Mutants of a three-helix minibinder against 40S ribosomal protein S7

The target is 40S ribosomal protein S7, a component of the small ribosomal subunit.

Target sequence: MLLRMEIEVDGGRKAIIIFVPVPQLKSFQKIQVRLVRELEKKFSGKHVVFIAQRKDSAQANSKSRTKNKQKRPRSRTLTAVHDAILEDLVFPSEIVGKRIRVKLDGSRLIKVHLDKAQQNNVEHKVETFSGVYKKLTGKDVNFEFPEFQL

Starting binder sequence: SFLEKIRRDLQELARELVEEVAEEEAEEDSEEAEEEIRELERLLEDIIDVVIEILRENPEILAEVRANQ

Everything said here about structure and binding comes from computer prediction; nothing was measured.

The first mutant carried Leu17Ala/Glu20Val, and it was far less likely to bind, by the model. Both residues sit on the binder's first helix. In the parent sequence, Leu17 packed against the target's Ile31, Arg34 and Leu35, while Glu20 formed a salt bridge with the target's Arg34. The mutant could not be placed reliably on the target, so no new contacts could be read. Alanine offers much less nonpolar surface than leucine, and valine cannot pair with arginine, so either loss may have contributed. The parent sequence was kept.

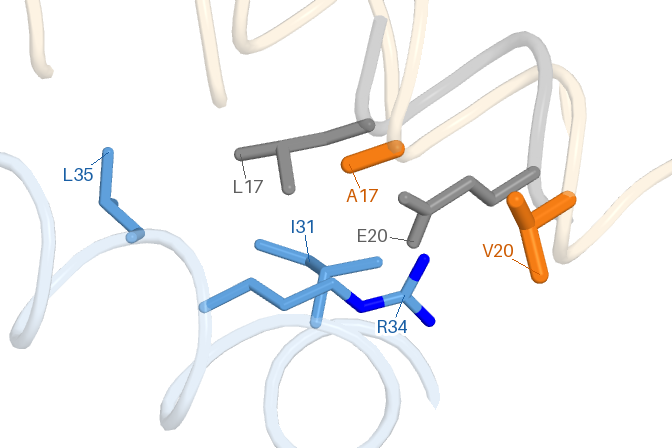
Close-up of Leu17Ala/Glu20Val with the old side chains gray, the new ones orange, and the target's Ile31, Arg34 and Leu35 blue. Here and below, any dashes link polar atoms that lie close in one sampled model; the discussion ignores those that don't recur across predictions.

Next came Leu17Tyr/Val50Ile, with another large predicted loss. Val50, on the binder's second helix, had packed against the target's Met1, Leu2, Arg4 and Ile18. Again the model gave no dependable placement. Tyrosine is bulkier than leucine and carries a polar hydroxyl, which may suit the nonpolar contacts of Leu17 poorly, but the isoleucine at 50 cannot be cleared of blame. The parent sequence stayed in place.

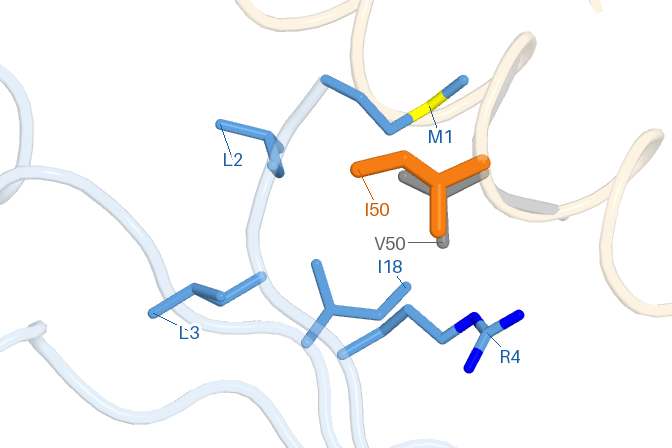
Close-up of Val50Ile, laid onto the earlier design's pose, with the target's Met1, Leu2, Leu3, Arg4 and Ile18.

The third mutant, Leu13Lys/Asn58Tyr, was also far less likely to bind, by the model. Leu13 on helix 1 had packed on the target's Glu38, and Asn58, in the loop before helix 3, had only grazed the target's Glu6. No trustworthy bound arrangement emerged. Lysine might have been expected to attract Glu38, so simple charge pairing does not explain the result; placing a charge where a nonpolar side chain had packed may have cost more. This mutant was dropped.

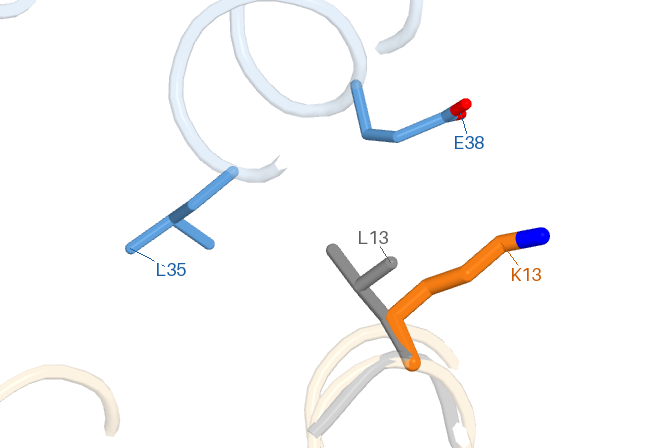
Close-up of Leu13Lys, laid onto the earlier design's pose, with the target's Leu35 and Glu38.

Then four substitutions were made together, Leu13Phe/Glu25Arg/Leu43Phe/Leu44Ser, and the predicted loss was again large. In the parent sequence, Glu25 on helix 1 made a salt bridge with the target's Lys30. On helix 2, Leu43 packed on the target's Leu2, Val20 and Phe28, with Leu44 lightly touching Ile31 and Leu35. The mutant had no reliable modelled position. Arginine at 25 would bring positive charge towards Lys30, a plausible cost, but four simultaneous changes cannot be untangled. The parent sequence remained.

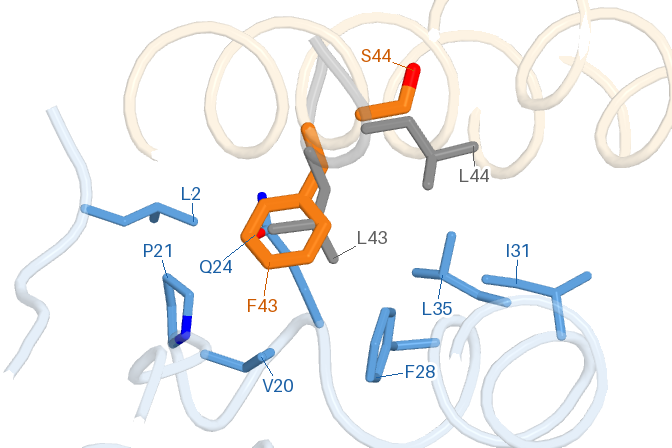
Close-up of Leu43Phe/Leu44Ser, laid onto the earlier design's pose, with the target's Leu2, Val20, Pro21, Gln24, Phe28, Ile31 and Leu35.

Glu36Asp/Asp49Asn/Ile54Leu/Asn58His was less likely to bind, by the model, though it could be placed. On helix 2, Glu36 had hydrogen-bonded to the target's Ser27 and paired with Lys30; Asp36 only brushed Ser27. Leu54 exchanged Arg4 for Glu6 and Phe43 while keeping Ile16, and His58 gained a hydrogen bond to Glu6. Asn49 lost a marginal touch on Met1. Aspartate's shorter side chain may have failed to reach Lys30, but the shares of the four changes are unknown. The parent sequence was retained.

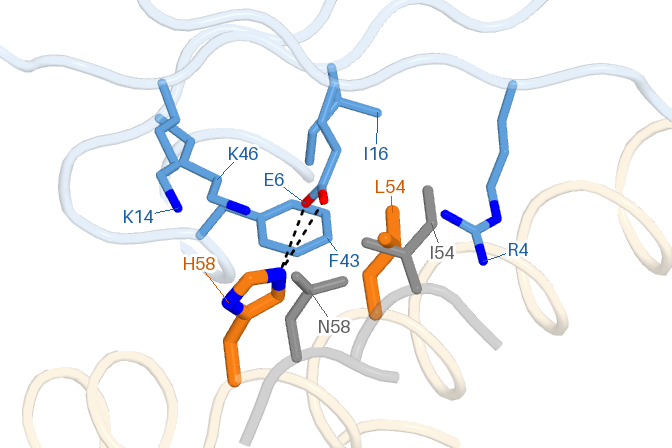
Close-up of Ile54Leu/Asn58His with the target's Arg4, Glu6, Lys14, Ile16, Phe43 and Lys46.

Leu44Val/Asp46Leu/Ile47Leu/Ile61Val followed, and it was far less likely to bind, by the model. On helix 2, Ile47 had packed on the target's Ile18, Phe28 and Phe50; Leu47 kept all three and added Leu2 and Leu35. Leu46 stayed on Leu2, as Asp46 had been. Val44 and, on helix 3, Val61 made only light contact. Elsewhere, the salt bridges from Glu16 to Arg34 and from Glu60 to Lys14 disappeared. The contacts do not account for so large a drop. Nothing was carried forward.

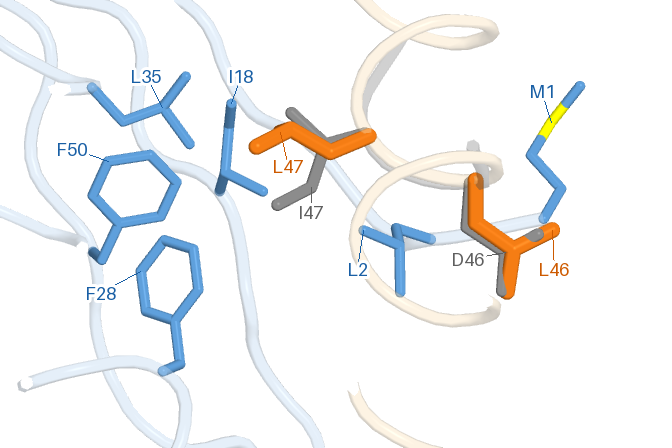
Close-up of Ile47Leu/Asp46Leu with the target's Met1, Leu2, Ile18, Phe28, Leu35 and Phe50.

With Leu13Tyr/Val50Phe there was a predicted loss, plain rather than large. Tyr13 still packed on the target's Glu38. Phe50 kept Arg4 and gained Ile16, but gave up Met1, Leu2 and Ile18. The binder's Glu16 and Glu36 also lost their salt bridges to Arg34 and Lys30. Phenylalanine may simply be too large for the place valine had filled, though Tyr13 could have contributed. The parent sequence still stood.

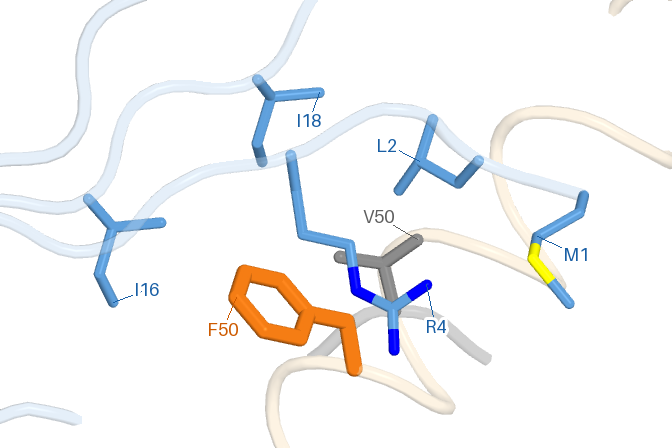
Close-up of Val50Phe with the target's Met1, Leu2, Arg4, Ile16 and Ile18.

Ala26Arg/Leu55Phe was more likely to bind, by the model, and became the new parent sequence. Residue 26, on helix 1, had no steady target contact before or after. On helix 2, Leu55 had packed on the target's Phe43; Phe55 covered both Phe43 and Lys42. The larger aromatic ring may suit this partly aromatic surface. The gain came despite losing the Glu60 salt bridge to Lys14, Val65 packing on Phe43 and the Asn68 hydrogen bond to Ser44. The two substitutions were not tested apart.

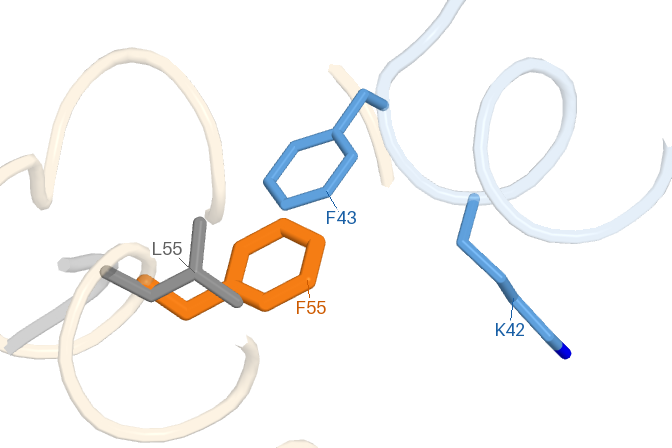
Close-up of Leu55Phe with the target's Lys42 and Phe43.

On that background, Glu39Gln/Val50Thr gave a further predicted gain and was carried forward. Residue 39, on helix 2, only grazed the target's Gln24 in either form. Val50 had packed on Met1, Leu2, Arg4 and Ile18; Thr50 kept Leu2 and Arg4, and its side chain hydrogen-bonded to the backbone of Leu2. That polar contact, made without adding bulk, may have outweighed the lost packing. The salt bridge between the binder's Glu60 and the target's Lys14 also returned.

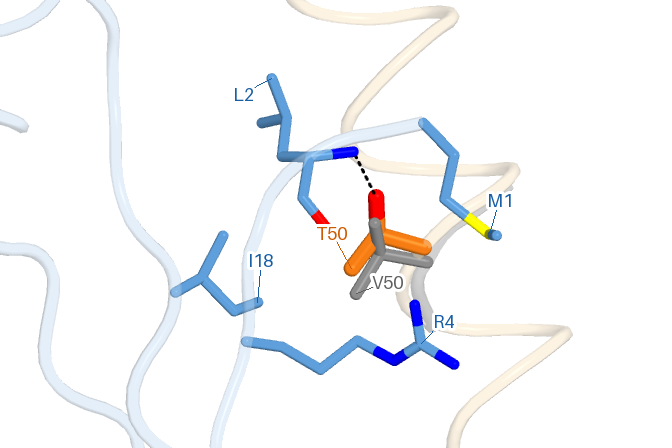
Close-up of Val50Thr with the target's Met1, Leu2, Arg4 and Ile18.

Glu36Arg/Asp49Glu was less likely to bind than this parent sequence, by the model. Glu36 had again been bonded to the target's Ser27 and Lys30, whereas Arg36 barely reached Ser27. Glu49 made no steady contact. Leu40 lost Ile31 and Ile54 lost Ile18, while Asn58 gained a hydrogen bond to Glu6. A positive side chain near Lys30 is a likely liability, although Asp49Glu was not separated from it. The parent sequence was unchanged.

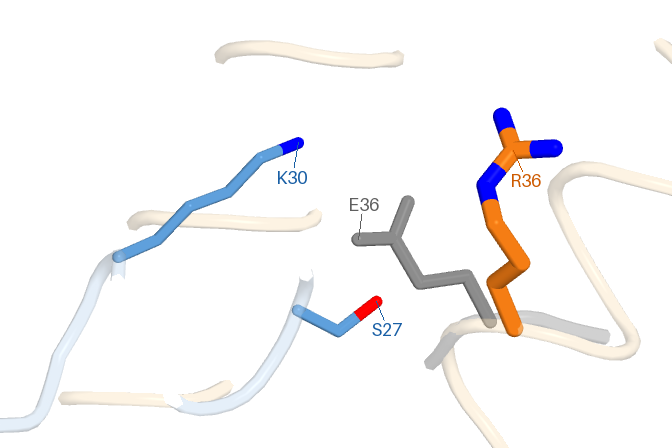
Close-up of Glu36Arg with the target's Ser27 and Lys30.

The next mutant combined Glu25Leu/Ser30Pro/Glu53Gln/Val65Ala, and it was more likely to bind, by the model; all four substitutions were carried forward. Leu25 packed on Lys30 in place of Glu25's salt bridge, and neighbouring Glu24 now paired with that lysine. Gln53, on helix 2, kept Met1 but left Arg4. On helix 3, Ala65 gave up packing on Lys42 and Phe43, and its backbone hydrogen-bonded to Ser44. Pro30, in the loop after helix 1, touched nothing. Leucine may pack along lysine's nonpolar stem while Glu24 answers its charge, but no single change can claim the gain.

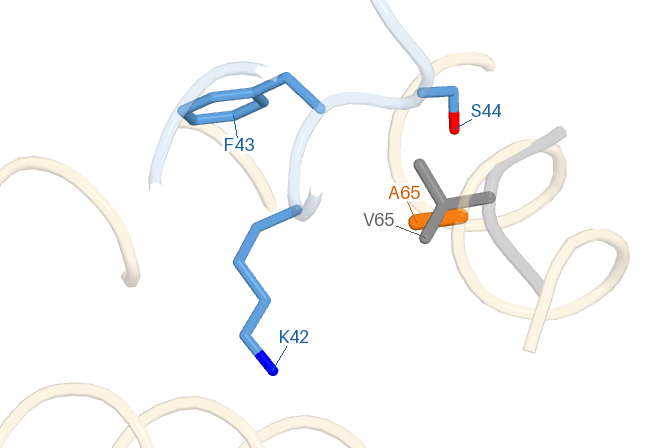
Close-up of Val65Ala with the target's Lys42, Phe43 and Ser44.

Asp46Trp/Ile47Tyr brought a predicted loss. Trp46 stayed on the target's Leu2, as Asp46 had. Ile47 had packed on Phe28 and Phe50; Tyr47 kept Phe28, added Leu2, Leu3 and Ile18, and its side chain hydrogen-bonded to the backbone of Phe19. Yet Phe50 was lost, as were the Thr50 hydrogen bond to Leu2 and Leu43's packing on Phe28. The two bulky aromatics may have disturbed their neighbours. The parent sequence was kept.

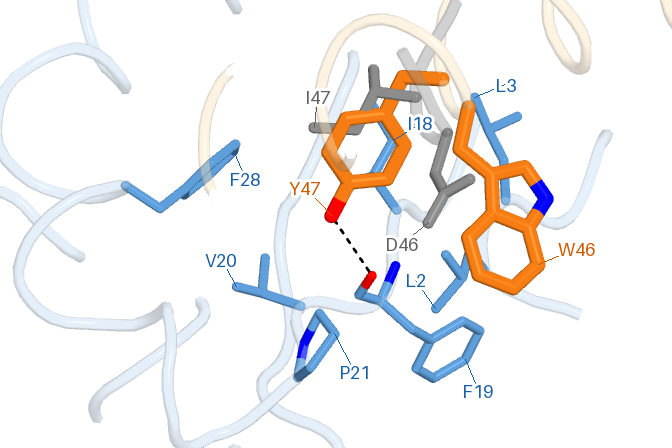
Close-up of Ile47Tyr/Asp46Trp with the target's Leu2, Leu3, Ile18, Phe19, Val20, Pro21 and Phe28.

For Leu13Met/Gln53Glu, predicted binding was essentially unchanged. Met13 kept Glu38 and added Leu35, and Glu53 still packed on Met1. The Glu16 salt bridge to Arg34 was lost, while Leu10 gained Lys42. Methionine is nonpolar and similar in size to leucine, which may explain the tolerance. The parent sequence was not replaced.

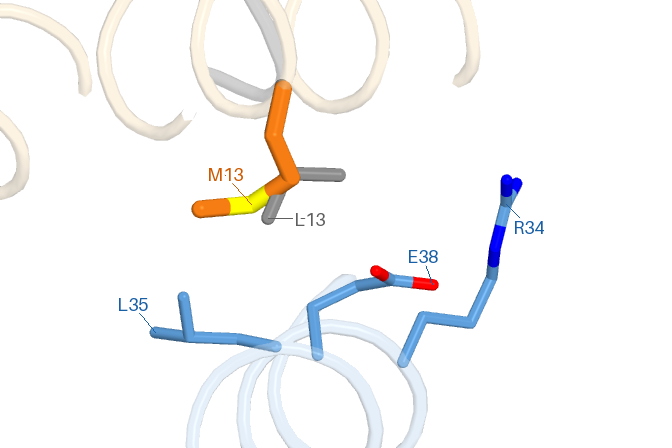
Close-up of Leu13Met with the target's Arg34, Leu35 and Glu38.

Glu28Asp/Glu60Ala also left the prediction about level. On helix 1, Asp28 preserved the salt bridge that Glu28 had made with the target's Lys30, as its negative charge would allow. On helix 3, Ala60 lost the one to Lys14, suggesting that this pairing added little. The parent sequence carried on.

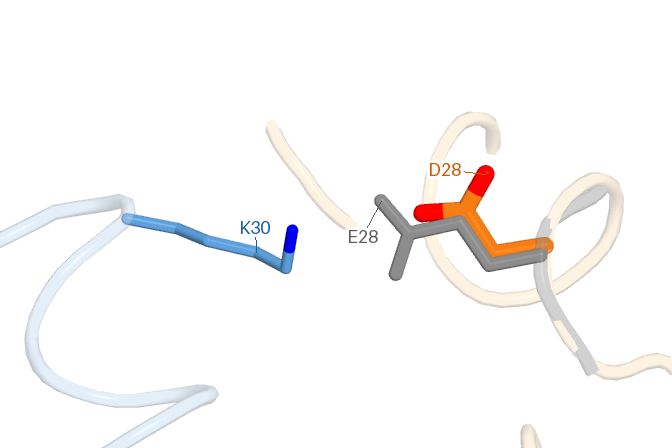
Close-up of Glu28Asp with the target's Lys30.

Leu13Asp/Val51Leu, by contrast, was far less likely to bind, by the model. Asp13 lay near the like-charged Glu38, though it paired with Lys42. On helix 2, Val51 had packed on Leu39 and Phe43; Leu51 kept Leu39 but swapped Phe43 for Ile18. Asp9 lost its own contacts with Lys42. A charge at position 13 again looks unfavorable, but the change at 51 may share the cost. The parent sequence held.

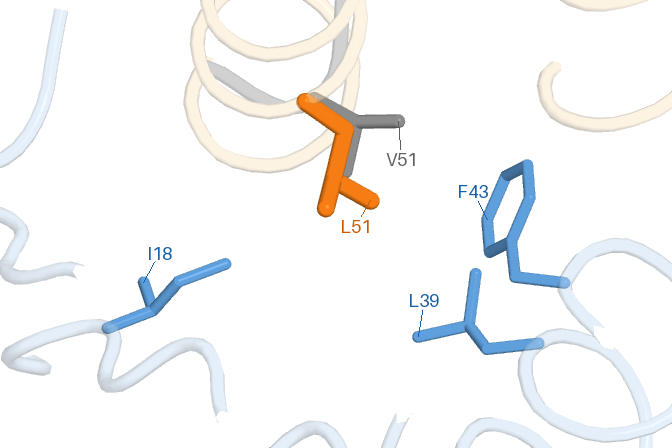
Close-up of Val51Leu with the target's Ile18, Leu39 and Phe43.

Leu17Met/Gln39Arg was predicted to bind about as well as its parent sequence. Met17 kept all three of Leu17's partners, Ile31, Arg34 and Leu35, consistent with another flexible nonpolar side chain filling the same role. Arg39 lost only a faint touch on Gln24. Neither substitution was adopted.

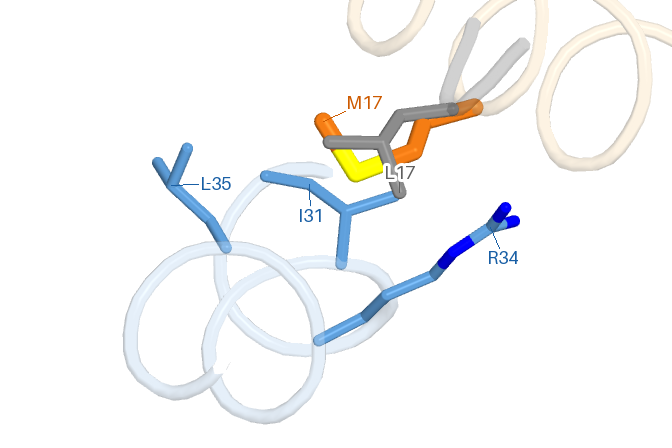
Close-up of Leu17Met with the target's Ile31, Arg34 and Leu35.

The best design overall was therefore the Glu25Leu/Ser30Pro/Glu53Gln/Val65Ala mutant, which also carried Ala26Arg, Leu55Phe, Glu39Gln and Val50Thr. By the model, it was far more likely to bind than the starting sequence.

Final binder sequence: SFLEKIRRDLQELARELVEEVAEELREEDPEEAEEEIRQLERLLEDIIDTVIQIFRENPEILAEARANQ

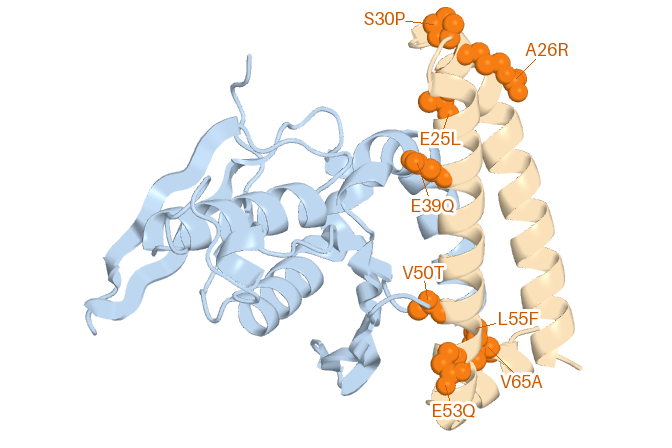
The whole final complex, with the target pale blue, the binder pale orange, and the side chains that differ from the start shown as orange spheres.

What does this target want from a binder? The predictions favor a first helix that sets nonpolar side chains among acidic ones. Position 17 should be leucine or methionine, against the target's Ile31, Arg34 and Leu35. Position 13 also accepts either, while both mutants with a charge there fared far worse, each alongside a second change. Around them, Asp9, Glu16, Glu20, Glu24 and Glu28 face the target's Lys42, Arg34 and Lys30. Not every salt bridge matters equally: the one from Glu60 to Lys14 looked dispensable.

On the second helix, Leu43, Ile47, Val51, Ile54 and Phe55 supply nonpolar contact, chiefly with Val20, Phe28, Phe43 and Phe50 of the target. Position 50 appears to prefer a small side chain that can hydrogen-bond, such as threonine; the mutants with isoleucine or phenylalanine there did worse, though never tested alone. Large aromatics are best avoided at 46 and 47, with the caveat that they were tried together. Arginine at 25 or 36, near the target's Lys30, also accompanied losses, whereas leucine at 25 was part of a gain. Finally, more contacts did not always mean better predicted binding: leucine at 47 touched more of the target, in a mutant that fared far worse.